# Side-chain substitutions in a minibinder against SarZ

SarZ is a helix-turn-helix transcriptional regulator from Bacillota.

Target sequence: MSYDNLKIDNQICFALYACSKEMIKQYQPLLAPLGITYTQYIVLLVLWERDNITVKELGEPLHLDSGTLTPLLKKLEVQGLVERIRSTGDERNVYIKLTKRGIALKEEARKIPEKMFCSTGMSLDEANSIHKQLKSLLEKLM

The site combines SarZ helical residues I24, Y38, T39 and L62, loop residues T37 and H63 to D65, and a helical face running from G67 to V78. The binder has 78 residues and meets this surface with its second and third helices.

Starting binder: SRTEEIMELIRELAREIRRAARELRERGNDEEAEEFLEEAEEWVASARRNADNPYQLEAINFFLMEVLDELREILRRN

Computed backbone of the complex, before any changes:
Amino acid sequence: MSYDNLKIDNQICFALYACSKEMIKQYQPLLAPLGITYTQYIVLLVLWERDNITVKELGEPLHLDSGTLTPLLKKLEVQGLVERIRSTGDERNVYIKLTKRGIALKEEARKIPEKMFCSTGMSLDEANSIHKQLKSLLEKLM
Amino acid sequence: SRTEEIMELIRELAREIRRAARELRERGNDEEAEEFLEEAEEWVASARRNADNPYQLEAINFFLMEVLDELREILRRN
Repeated sequence: MSYDNLKIDNQICFALYACSKEMIKQYQPLLAPLGITYTQYIVLLVLWERDNITVKELGEPLHLDSGTLTPLLKKLEVQGLVERIRSTGDERNVYIKLTKRGIALKEEARKIPEKMFCSTGMSLDEANSIHKQLKSLLEKLM
Repeated sequence: SRTEEIMELIRELAREIRRAARELRERGNDEEAEEFLEEAEEWVASARRNADNPYQLEAINFFLMEVLDELREILRRN
């Protein structure tokens, strides 16, 4: 492929931006029945894999600081999906633990990744290749 | 600068959320409106703590857009 350096159609940055926006937008109707937003969903994805972790540990796979996560976690707590537990003796550590409702929500969410995958029209091989390349790019940019 | 531009977008979103939350309060939903007003304040505080980090500010901006969308949906139904 020949690159003309200022054509918008040749800009990887814009392609990534547009795909991200469109995919997140398509999650919204799938997540609405569960009563959660996309950002709440990605937090829950981490907790469903590793429950009862610190806010710092939760932020690492999401590339988010604890200060960024605090308002989101407070909302999840109000919704009854998580508990925010401050460590005795060291108030710097806040642990995030799923409630029974938060754990149960995982089962309702089980269909969402497959539905999103089907909506893209990609083969499994295409999806895996894109995922690997995006992770590699992110590591290079960080 | 990029961070100043994102901060201004964040402030604009917060102003829109406050306006919509006040409309919700005028309709009689005081408790829910206060929750949105408090949330908007917390997001702005979070943005100030990340004022030099454009990645975190972009995330906060996106999160605020979700809050505004949620609030507008509530207003549409009420």

All structures and outcomes here are computational predictions, untested by experiment. Each round makes substitutions in the parent, the best binder up to that point, and is judged against it.

## Round 1: Q56L

Q56L gives a large predicted loss. Binder Q56, on helix 3, hydrogen bonds to SarZ T68 and the backbone of H63 and D65 while resting against L64 and D65. Leucine cannot form those bonds, which probably explains why the variant has no reliable placement.

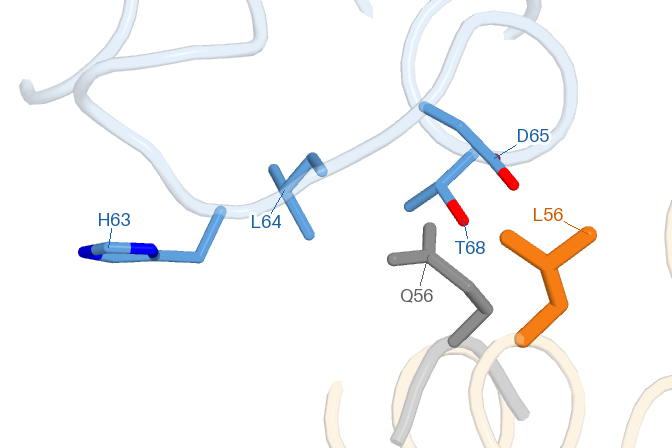
Q56L beside SarZ H63, L64, D65 and T68, with the old side chain gray, the new one orange and target residues blue. The close-ups each come from a single predicted structure, whose polar contacts are dashed; the description keeps to bonds found in a majority of the models.

## Round 2: L9Q

L9Q leaves predicted binding about the same. Neither side chain at this helix 1 position keeps contact with SarZ, so the interface has little reason to notice. The parent retains leucine.

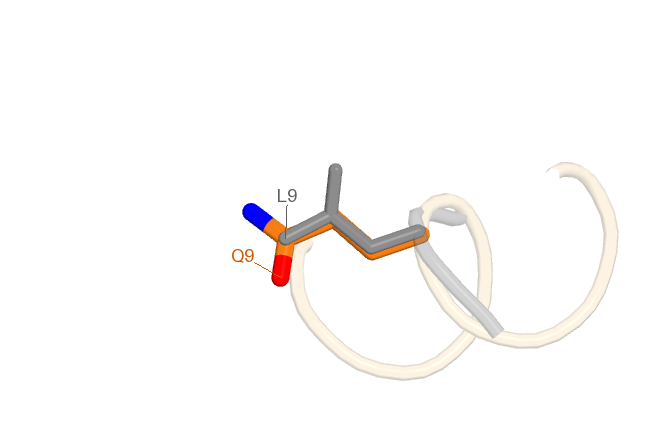
L9Q, with no SarZ residue near enough to draw.

## Round 3: E70Q

E70Q is computed to be roughly neutral and is not kept. On helix 3, a salt bridge to SarZ K75 gives way to a glancing contact with T37, and binder E66 loses its hydrogen bond to that threonine. Both lost interactions appear dispensable.

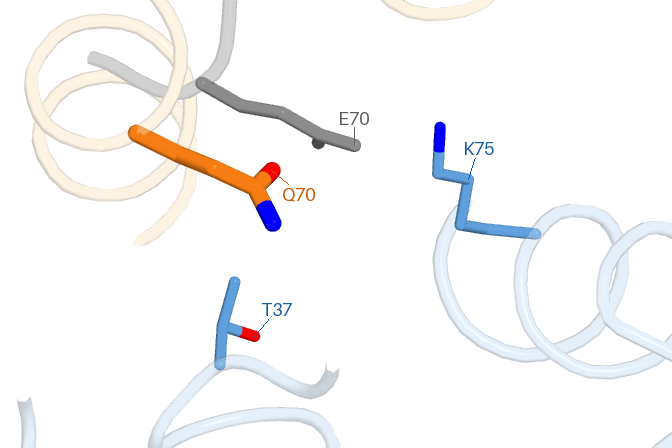
E70Q with SarZ T37 and K75.

## Round 4: F63H

With F63H, the modelled interaction gets much weaker. Binder F63, on helix 3, lies against SarZ T39, L64 and T68, whereas the histidine variant finds no convincing binding mode. A polar ring likely suits the leucine and threonine methyl groups of this patch poorly.

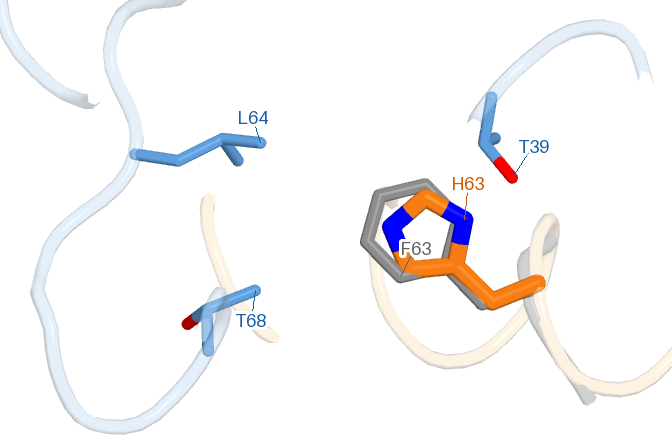
F63H against SarZ T39, L64 and T68.

## Round 5: R49A/F63M

R49A/F63M is predicted to boost binding and becomes the parent. On helix 2, alanine gives up the arginine's hydrogen bond to the SarZ G67 backbone. Binder M63 keeps contact with SarZ T39 and reaches L72 in place of L64 and T68. A flexible nonpolar chain may fit better here, but the substitutions arrive together, so neither can claim the gain.

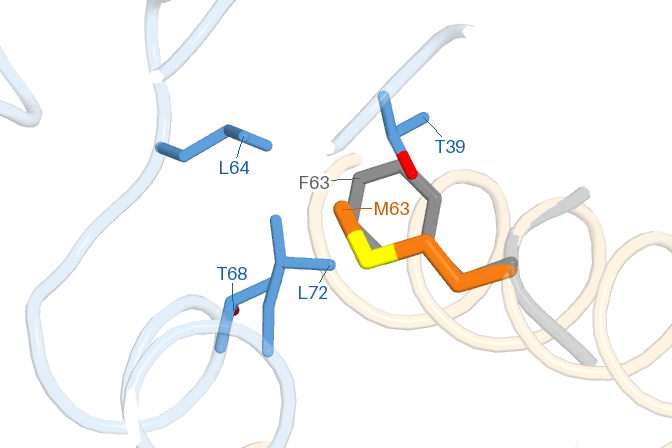
F63M among SarZ T39, L64, T68 and L72.

## Round 6: M63Q

M63Q is computed to be strongly unfavorable. Methionine's packing against SarZ T39 and L72 gives way to an uncertain complex. Glutamine is similar in length but polar, so, taken with histidine, it suggests that this position needs hydrophobic character.

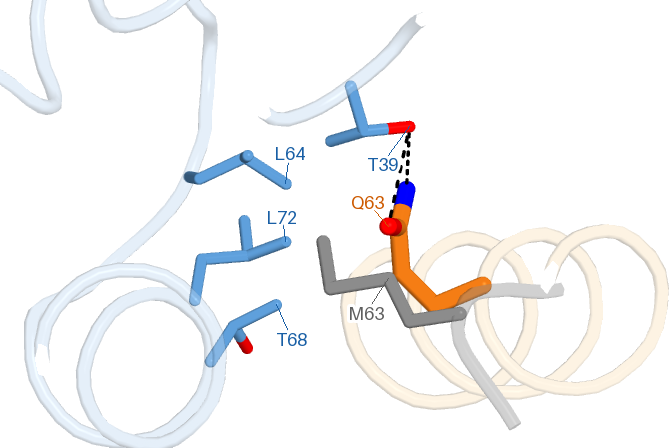
M63Q with SarZ T39, L64, T68 and L72.

## Round 7: F62A

Predicted binding is far weaker with F62A. In the parent, this helix 3 ring covers SarZ I24, Y38 and T39. A lone methyl group presumably cannot bury that largely nonpolar surface, and the binder no longer docks dependably.

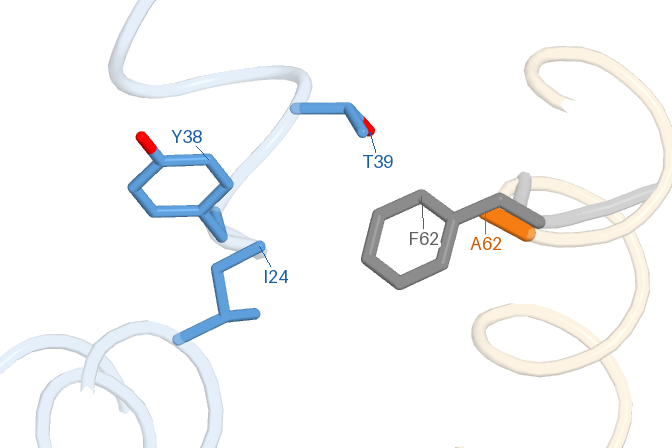
F62A facing SarZ I24, Y38 and T39.

## Round 8: A59V

A59V brings a steep predicted loss. Binder A59, on helix 3, only grazes SarZ L64 and T68, yet with valine the arrangement of the chains becomes doubtful. There may be no room for a branched side chain, and valine also favors helices less than alanine does.

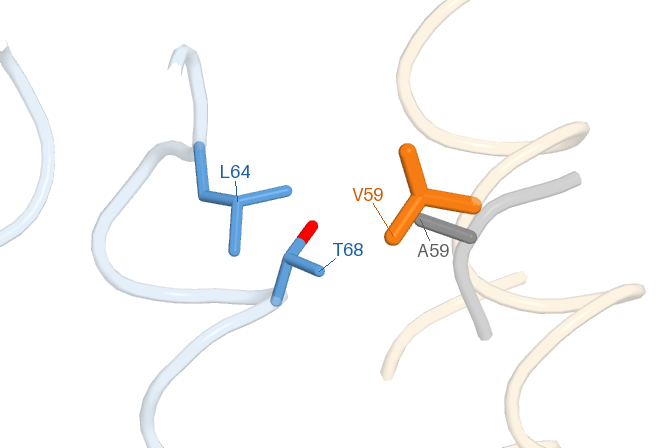
A59V next to SarZ L64 and T68.

## Round 9: E66V

E66V is predicted to diminish binding sharply. Binder E66, on helix 3, sits against SarZ T37 and T39, hydrogen bonding to the Y38 and T39 backbone and the T39 hydroxyl. Valine offers these donors no acceptor, a likely reason that no well-defined complex emerges.

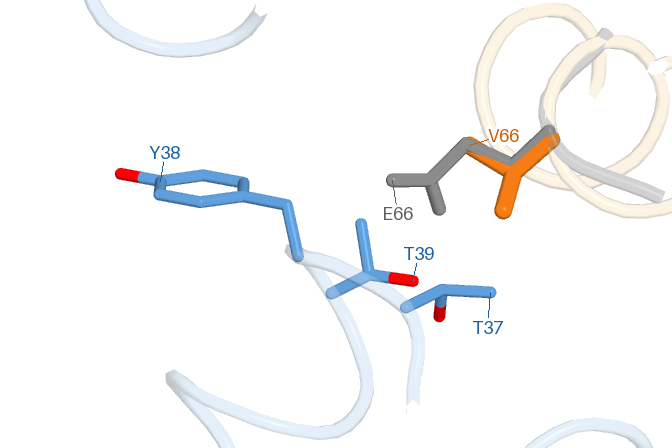
E66V laid onto the parent's pose, with SarZ T37, Y38 and T39.

## Round 10: Q56E

Q56E makes the modelled interaction far weaker, leaving the binder's position unresolved. Glutamate keeps glutamine's shape but cannot donate a hydrogen bond to the SarZ loop backbone, and it would bring negative charge beside the target's D65. Either could account for the loss.

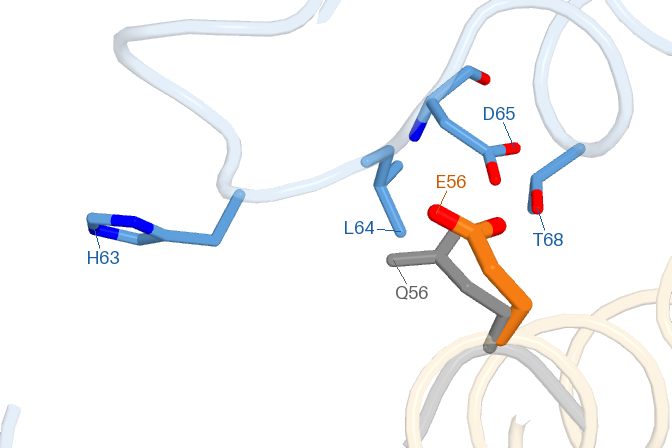
Q56E superposed on the parent's pose, with SarZ H63, L64, D65 and T68.

## Round 11: E39Q/Y55F

E39Q/Y55F produces little predicted change, and the parent stands. On helix 2, Q39 loses the salt bridge to SarZ K75 and merely brushes P71 and K75. On helix 3, F55 still leans on SarZ H63, suggesting that this contact needs no hydroxyl. Binder W43 and S46 pick up hydrogen bonds to the SarZ T68 backbone, with S46 leaving the target's G67 and P71, so opposing effects may cancel.

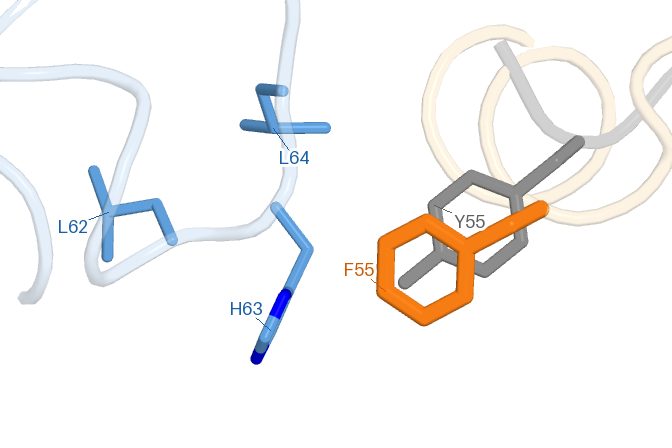
Y55F beside SarZ L62, H63 and L64.

## Round 12: Q56Y

Q56Y is computed to be highly unfavorable, with no trustworthy docking geometry. Tyrosine is probably too bulky to reproduce glutamine's bonds to SarZ H63, D65 and T68. Alongside leucine and glutamate, it implies that both size and amide chemistry matter here.

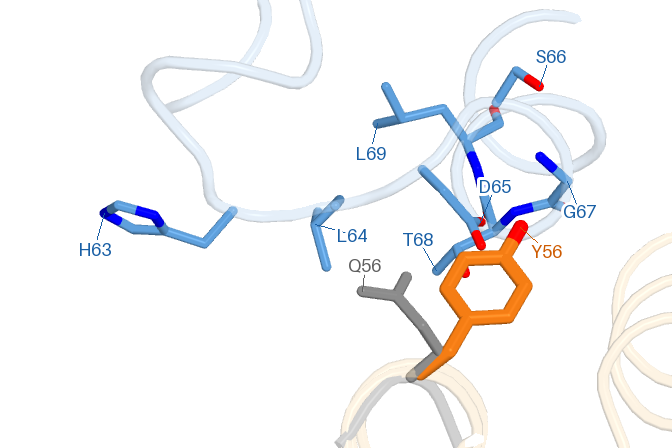
Q56Y laid onto the parent's pose, with SarZ H63 through L69.

## Round 13: W43L

Predicted binding holds about steady with W43L, which is not carried forward. The helix 2 tryptophan touches SarZ P71 and L72, while leucine reaches only P71. Binder S46 trades its P71 contact for hydrogen bonds to SarZ T68, and binder E42 settles against the target's K74, perhaps compensating.

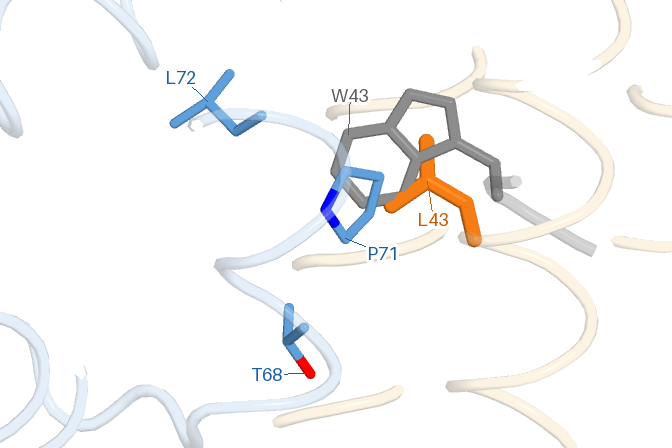
W43L over SarZ T68, P71 and L72.

## Round 14: N50Q

N50Q yields a predicted gain and joins the parent. Both amides, on helix 2, make only light contact with SarZ D65, G67 and T68. Glutamine has more reach, but the contacts do not explain the improvement.

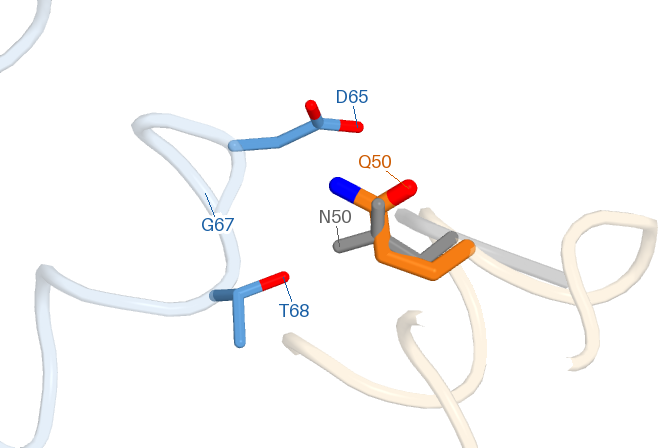
N50Q near SarZ D65, G67 and T68.

## Round 15: Y55R

With Y55R, predicted binding is weaker. Tyrosine rests on SarZ H63, whereas arginine only skims H63 and M142. Binder S46 and M63 also lose their packing against SarZ P71 and L72, respectively. Since phenylalanine preserves the histidine contact, an aromatic face seems to suit it better.

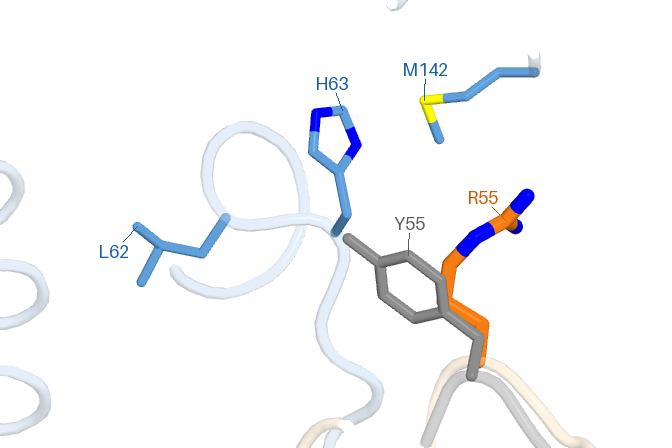
Y55R with SarZ L62, H63 and M142.

## Round 16: E66Y

E66Y causes a large predicted loss. Glutamate's hydrogen bonds around SarZ T37, Y38 and T39 give way to a poorly determined complex. As with valine, the likely problem is the missing carboxylate, for which a hydroxyl on a bulky ring is a poor replacement.

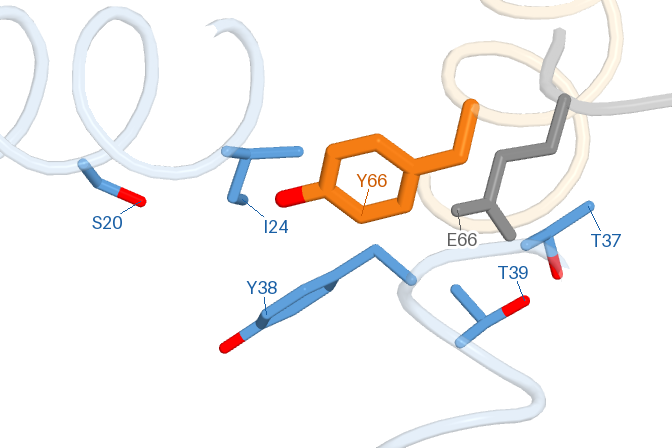
E66Y superposed on the parent's pose, with SarZ S20, I24, T37, Y38 and T39.

## Round 17: E42D

With E42D, the modelled interaction gets stronger, and the substitution is kept. On helix 2, aspartate preserves both the packing against SarZ P71 and the salt bridge to K74, while binder E38 now pairs with that lysine too. The shorter side chain may let the acids share it.

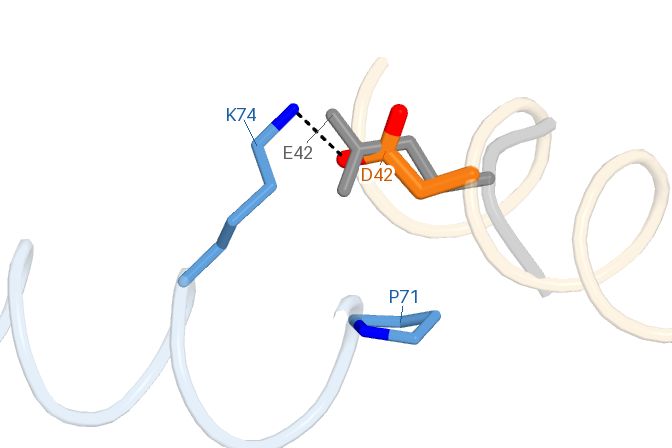
E42D beside SarZ P71 and K74.

## What SarZ asks of a binder

The best design carries E42D/R49A/N50Q/F63M. Its predicted binding is far stronger than the starting binder's, and its interface is modelled with confidence.

Final binder: SRTEEIMELIRELAREIRRAARELRERGNDEEAEEFLEEAEDWVASARAQADNPYQLEAINFMLMEVLDELREILRRN

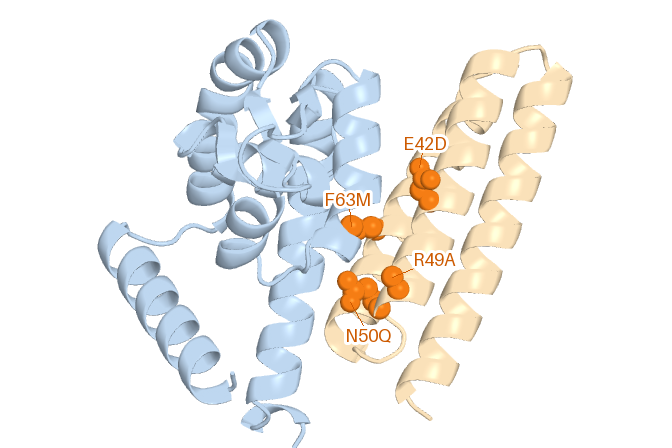
The final complex, with SarZ pale blue, the binder pale orange and side chains that differ from the start as orange spheres.

The predictions favor an interface carried by binder helix 3, with polar anchors flanking a hydrophobic center. Glutamine at 56 bonds to the SarZ loop at H63 and D65, and glutamate at 66 to the target's backbone at Y38 and T39. Between them, the preferred residues are a small alanine at 59, phenylalanine at 62 against SarZ I24, and a nonpolar side chain at 63, where the final methionine meets SarZ T39, L64 and L72. An aromatic ring at 55 suits SarZ H63.

On helix 2, they favor aspartate at 42, sharing SarZ K74 with binder E38, and glutamine at 50, which hydrogen bonds to SarZ T68 in the final complex. Binder positions 9, 39, 43 and 70 appear tolerant of the substitutions tried. The changes to avoid, on these predictions, are replacing either polar anchor, enlarging 59, trimming 62, making 63 polar and putting arginine at 55.